Designing a nanobody against CutA

The target is the divalent-cation tolerance protein CutA from a Euryarchaeota archaeon: MGNILWLLKTTLPDSWREFEVTSFAQTLVESGAACVQHHKVSSTYKWEGQVQSDTEWSLQVKVSDSNKQSVISKIEEEHPYDVPQIVIHECDASADYSEWVNSQ

The starting binder is a nanobody (VHH): QVQLVESGGGLVQAGGSLRLSCAASGSDSSPYFMGWYRQAPGKQRDFLAVIDLNGLTDYADSVKGRFTISRDNAKNTAYLQMNSLKVEDTAVYYCAASEGFANIFDYWGQGTQVTVSS

Co-folded model of the target and the binder:
């Protein structure tokens, strides 16, 4: 079992101001996330038969195994999309960092 | 449904101060976001300030340092303290609110006139 933490990824609309992204991130921390980072990304995908490119906010969430489901549920509850991106990855991390995440 | 009523507008001399209030009613809980916008004649409505339920704030660059947003969650009221007022601050000032993240700023007040004279 090593030094395990979970990395969750979701996106938010480019039309949001950074303030709203920060407020959303705050609710995730209040639900048990240890750290939430965000940045703008360019997304390329197929939509209705056409390849599209646009900008969105990408959020990276570090969370313990015990808090993971609470944070996932909060994303589902508060997210502006009916079906939000929620990509979940189990990660090895450095010992001190994983210990900090798991103490949150 | 949330109802917003602004107050505190009026006539003030340049360099002066005003404090606007926005009372929210029609809900058992305080709105998650409360904010202020303004609209001068012939212009689009401009963002000024926003505060979330936990007191985190943000401001438009044009008013940072002169305007301060605050809220009293027990009274469901947001305030805009406006200092060092300039003639270009003349506008109708609108309060806005949201209950959550699904629809940012769903609710708007009727507006209150602020006129800054030289």

The site on the target comprises helical residues F19, E20, T22, S23, F24, Q26, T27, E30 and E76 to E78, with loop residues W16, R17 and H79 to Y81. At the start, binder F33, V50, D52, L56 and D58 gather around target F19, while binder F101 lies against target W16, S23, F24, T27 and E78. Numbering runs sequentially along each chain, not by an antibody scheme. Every structure here is predicted, and every binding outcome is computed from those structures rather than measured.

Design 1. A102→K, in CDR3, is predicted to make binding stronger. Alanine only grazes target P80, whereas lysine rests against target H79 and hydrogen-bonds to its backbone. Binder D58 also gains a salt bridge to target R17. Either contact may help, or this spot may simply suit a polar residue better than alanine. This design becomes the current lead.

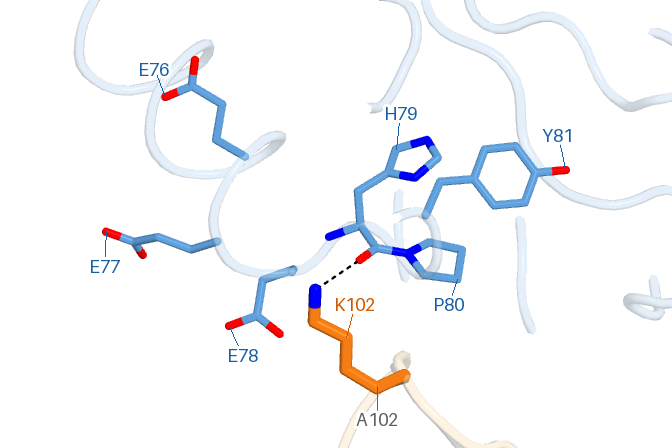
A102→K beside target E78, H79 and P80, with the old side chain gray, the new one orange and the target's residues blue. In every panel, a dashed line is a polar contact in that particular model; the text counts only contacts that most of the models share.

Design 2. Y32→K in CDR1 and D58→L in CDR2 leave the nanobody a stronger binder in the prediction. Position 32 touches the target only lightly before and after. Leucine gives up the salt bridge to target R17 but lies against both R17 and F19, plausibly a good match for the arginine's hydrocarbon stem and the aromatic ring. A few CDR3 contacts fade. Neither swap can take the credit alone, and both are carried forward.

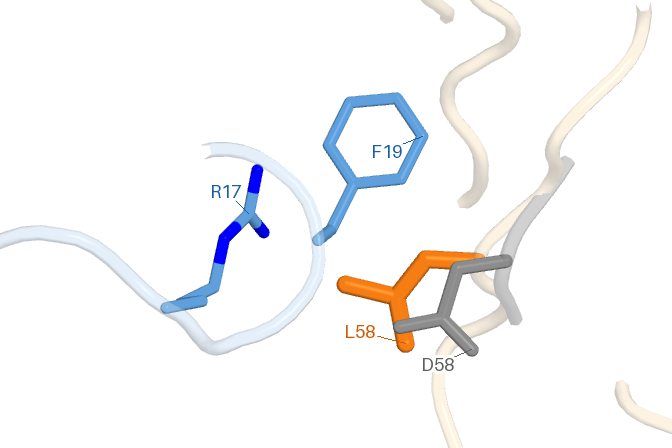
D58→L beside target R17 and F19.

Design 3. Engineered into the current lead, D28→T in CDR1 and K102→S are predicted to preserve binding. Neither residue at 28 holds a contact with the target. Serine loses the bond to target H79 and just brushes W16 and E20. New links from binder K32 to target E78 and from binder N103 to the backbone of target S15 may compensate. Neither swap is kept.

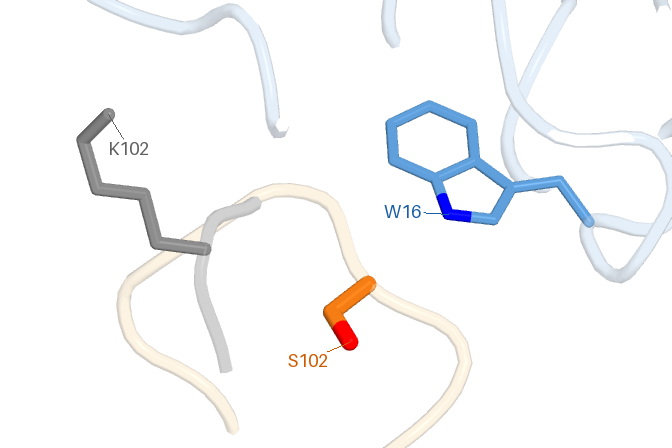
K102→S near target W16, with the old binder overlaid on the new pose.

Design 4. D52→N, in CDR2, appears to improve modelled binding. Both side chains touch target F19 and S23 and hydrogen-bond to S23 and Q26, so their direct contacts do not explain the gain. A likely reason is that asparagine keeps those bonds without bringing a negative charge to a glutamate-rich surface. Elsewhere, binder K32 gains a salt bridge to target E78. This design becomes the current lead.

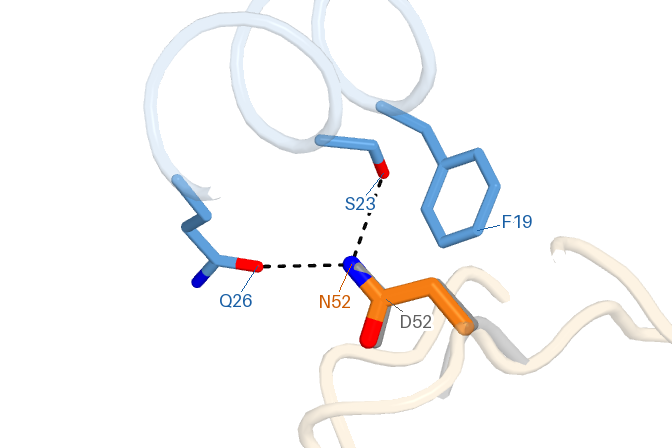
D52→N among target F19, S23 and Q26.

Design 5. F33→N in CDR1 and L58→F make predicted binding far weaker. The ring at 33 spans target F19, E20 and S23, while asparagine reaches only F19. Phenylalanine at 58 has the same partners as leucine. Lost coverage at 33 is a plausible cause, but the extra bulk at 58 could also contribute. Both swaps are dropped.

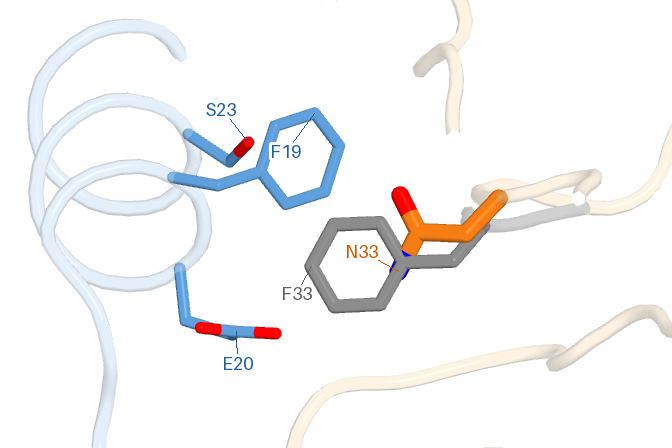
F33→N facing target F19, E20 and S23.

Design 6. L58→W leaves the nanobody a weaker binder in the model. Tryptophan meets target R17 and F19 just as leucine does, so the contacts give no explanation. Its broad, rigid ring may fit them less comfortably. Leucine stays.

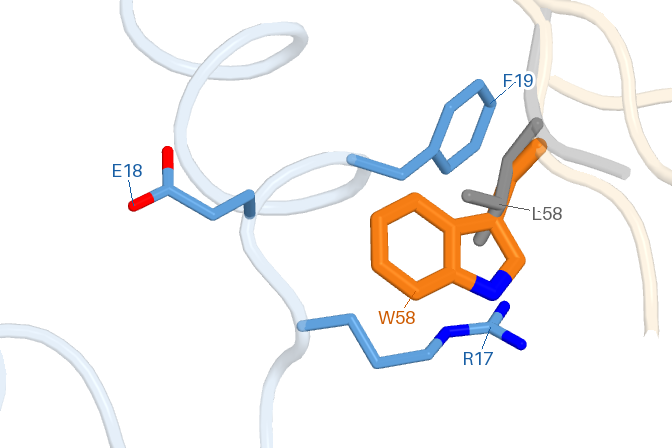
L58→W beside target R17, E18 and F19.

Design 7. Engineered into the current lead, L58→I is predicted to loosen binding. The partners are again target R17 and F19. Isoleucine matches leucine in size and is similarly hydrophobic, but it branches nearer the backbone, which suggests that shape matters here. The swap is dropped.

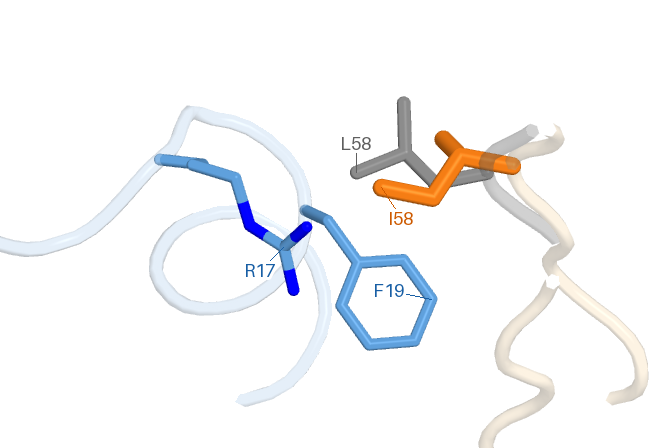
L58→I beside target R17 and F19.

Design 8. N54→Y in CDR2 and K102→R appear to have no effect on computed binding. Tyrosine trades hydrogen bonds to target Q26 and E30 for ring contact along Q26, T27 and E30. Arginine loses the bond to target H79 and only skims W16 and E20. The swaps may each be neutral or may offset one another. The current lead stands.

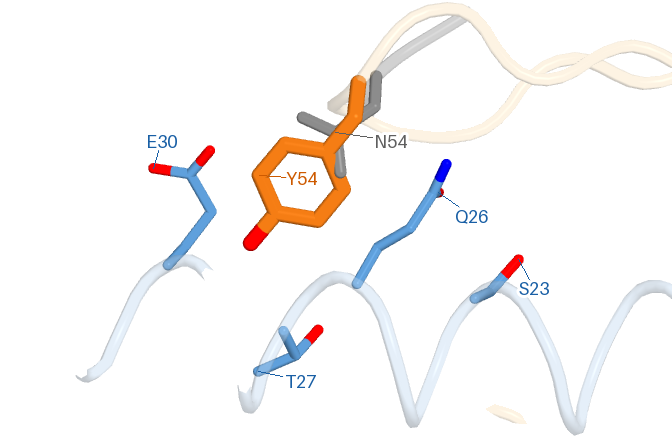
N54→Y against target Q26, T27 and E30.

Design 9. F101→L and F105→L, both in CDR3, are predicted to make binding far weaker. In the current lead, F101 nestles among target W16, S23, F24 and E78, whereas F105 merely grazes target R17. The new complex cannot be placed reliably, so its contacts are unknown. The richer contacts of F101 make its loss the likelier cause, though this pair cannot prove it. Neither swap is kept.

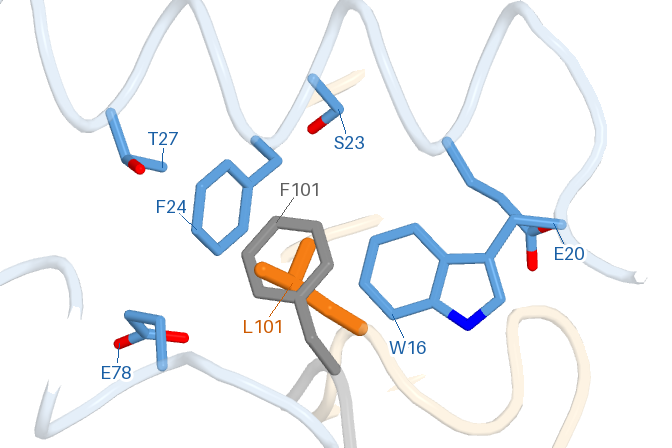
F101→L near target W16, S23, F24 and E78.

Design 10. F101→R leaves the nanobody a far weaker binder by prediction, again with no trustworthy binding mode. This single swap shows that position 101 matters in itself. Despite the nearby glutamates, a flexible, charged side chain is probably a poor substitute for a ring against target W16 and F24. Phenylalanine stays.

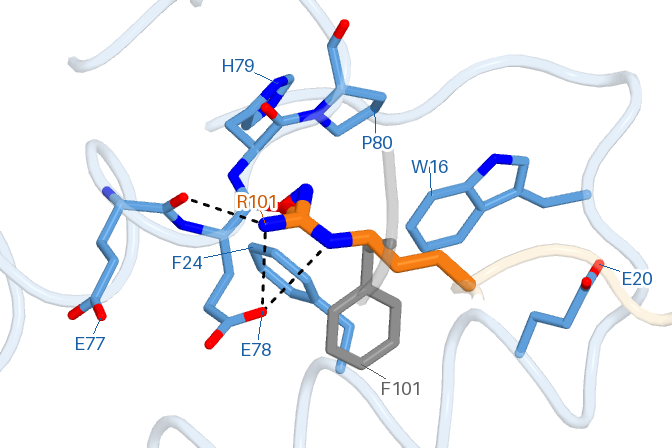
F101→R near target W16, E20, F24 and E78.

Design 11. Engineered into the current lead on its own, K102→S preserves modelled binding. The bond to the backbone of target H79 gives way to faint contact with W16 and E20, and binder F101 picks up target T27. That bond therefore seems dispensable, and is unlikely to be the whole explanation for design 1. With nothing gained, lysine is retained.

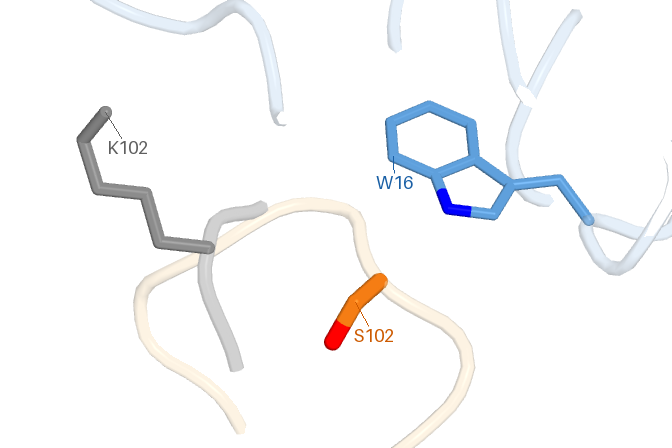
K102→S near target W16, with the old binder superimposed on the new pose.

Design 12. L58→E and I104→E, the latter in CDR3, appear to impair predicted binding greatly. E58 forms a salt bridge with target R17 and still touches F19. Position 104 goes from light contact with target E20 to no consistent contact, and binder K102 shifts from target H79 toward S15 and W16. Repulsion from target E20 and the loss of leucine are both plausible causes. The salt bridge does not rescue the pair, and both swaps are dropped.

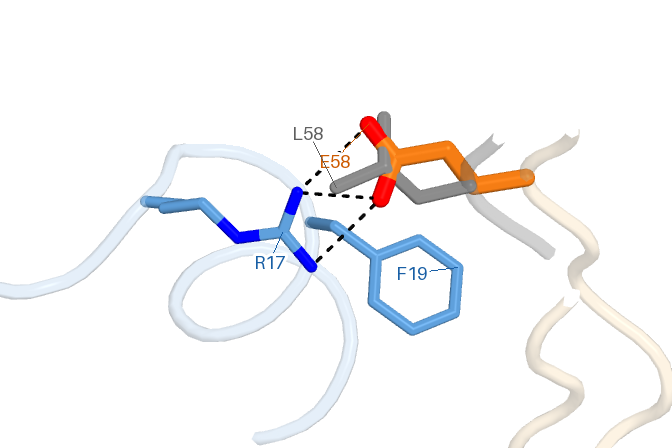
L58→E beside target R17 and F19.

Design 13. K32→H and N54→F make binding stronger in the prediction. Histidine gives up the salt bridge to target E78 and only brushes S23 and T27. Phenylalanine replaces hydrogen bonds to target Q26 and E30 with a ring lying across Q26, T27 and E30. Covering this stretch of helix may help, but tyrosine makes the same contacts in design 8 without a net gain, so the credit cannot be assigned. The pair becomes part of the current lead.

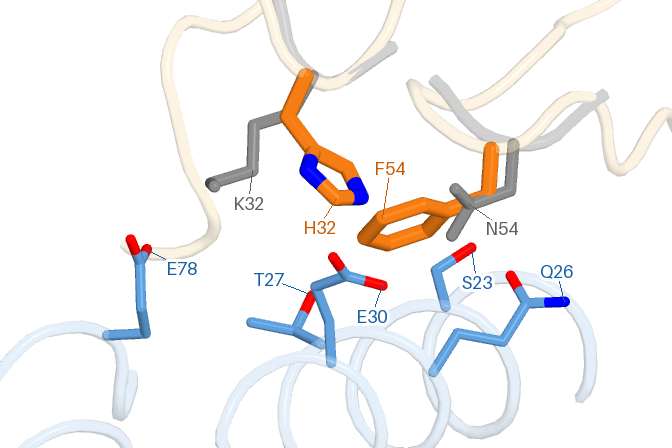
N54→F and K32→H near target S23, Q26, T27, E30 and E78.

Design 14. F101→A is predicted to leave the nanobody a far weaker binder. Alanine still touches target E78 and hydrogen-bonds to it through the backbone, but contact with target W16, S23 and F24 disappears. Binder K102 also loses its bond to target H79. As with the other swaps at 101, the missing aromatic ring is the likely problem. The current lead stands.

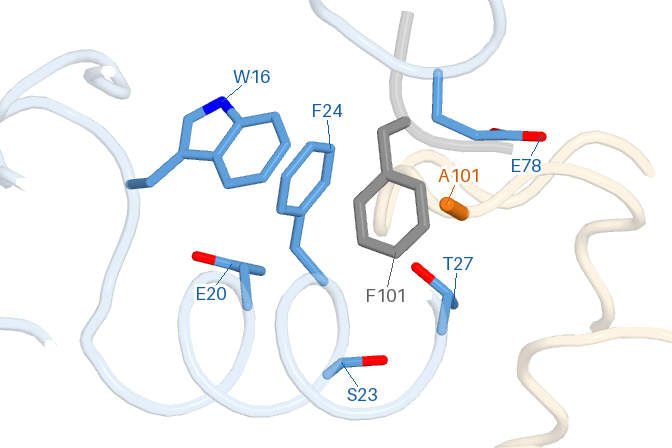
F101→A facing target W16, S23, F24 and E78.

Design 15. Engineered into the current lead, F54→V loosens computed binding. Valine hardly reaches target Q26 and E30 and loses T27 altogether. Contacts gained by binder F33, F47 and F101 do not make up the difference. Hydrophobic character alone seems insufficient at 54, where a nonpolar side chain probably needs the size to span the helix. Phenylalanine stays.

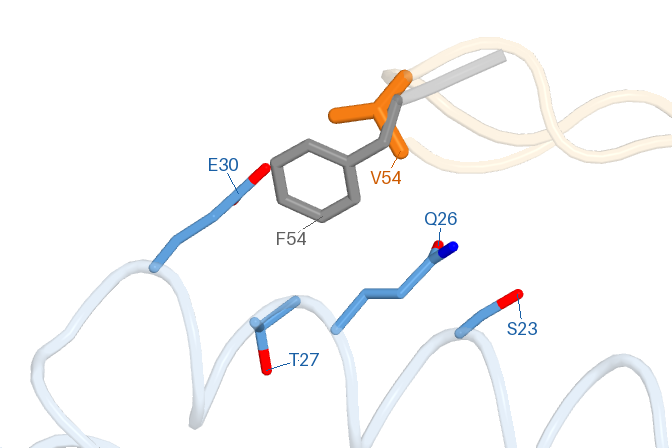
F54→V facing target Q26, T27 and E30.

Design 16. L56→F, in CDR2, appears to have no effect on predicted binding. Leucine touches target F19, T22 and Q26, while phenylalanine keeps only Q26. Binder F33, F47 and N52 gain contact with target E20, R17 and F19 respectively, which may balance the loss. The swap is not kept.

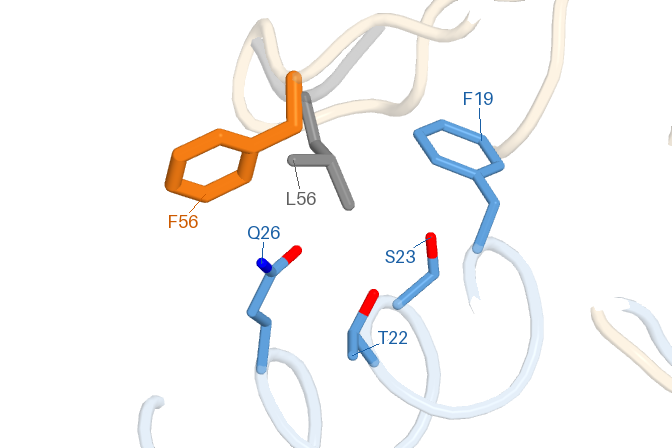
L56→F near target F19, T22 and Q26.

Design 17. I104→Y makes binding no different in the model. Isoleucine's contact with target W16 is exchanged for a hydrogen bond from tyrosine to target E20. Binder K102 stays against target H79 but loses its backbone bond. The trade seems roughly even, and isoleucine is retained.

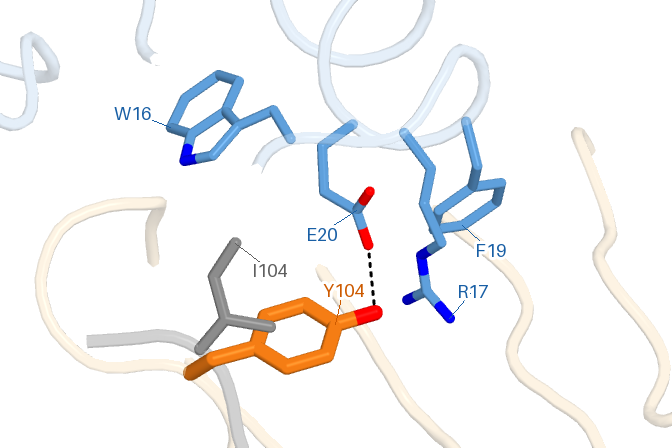
I104→Y near target W16 and E20.

The best design overall is design 13, which carries Y32→H, D52→N, N54→F, D58→L and A102→K. It is predicted to bind far better than the starting nanobody, and its interface is modelled with confidence.

Final sequence: QVQLVESGGGLVQAGGSLRLSCAASGSDSSPHFMGWYRQAPGKQRDFLAVINLFGLTLYADSVKGRFTISRDNAKNTAYLQMNSLKVEDTAVYYCAASEGFKNIFDYWGQGTQVTVSS

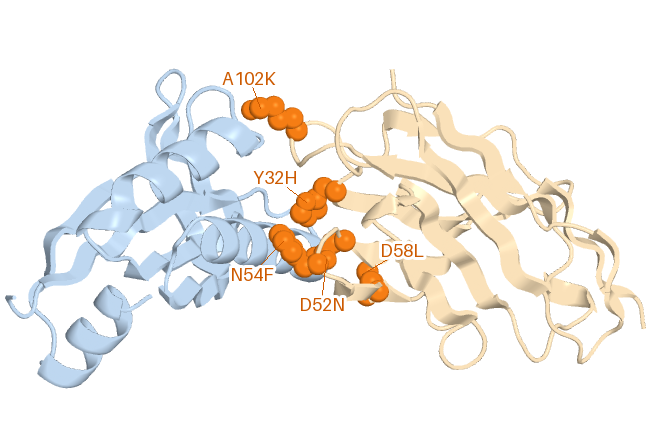
The final complex, with the target pale blue, the binder pale orange and the side chains that differ from the start as orange spheres.

The predictions favor a binder that covers the target's exposed aromatic residues and the adjoining helix. The clearest requirement is phenylalanine at binder position 101, against target W16, S23, F24 and E78. Around target F19, the favored arrangement is F33, V50, L56 and L58, although V50 is never varied and F33 only in a pair. At 58, leucine does better than isoleucine or tryptophan. Position 52 prefers neutral asparagine to aspartate for bonding to target S23 and Q26, and position 54 prefers phenylalanine to valine across target Q26, T27 and E30. There is more freedom at 56, which accepts phenylalanine, at 102, which accepts lysine or serine, and at 104, which accepts isoleucine or tyrosine.

The predictions argue against a small or charged residue at 101, and against the paired swaps that remove the ring at 33 or put glutamates at 58 and 104. A salt bridge is not in itself a reason to keep a residue, since two of the improved designs give one up.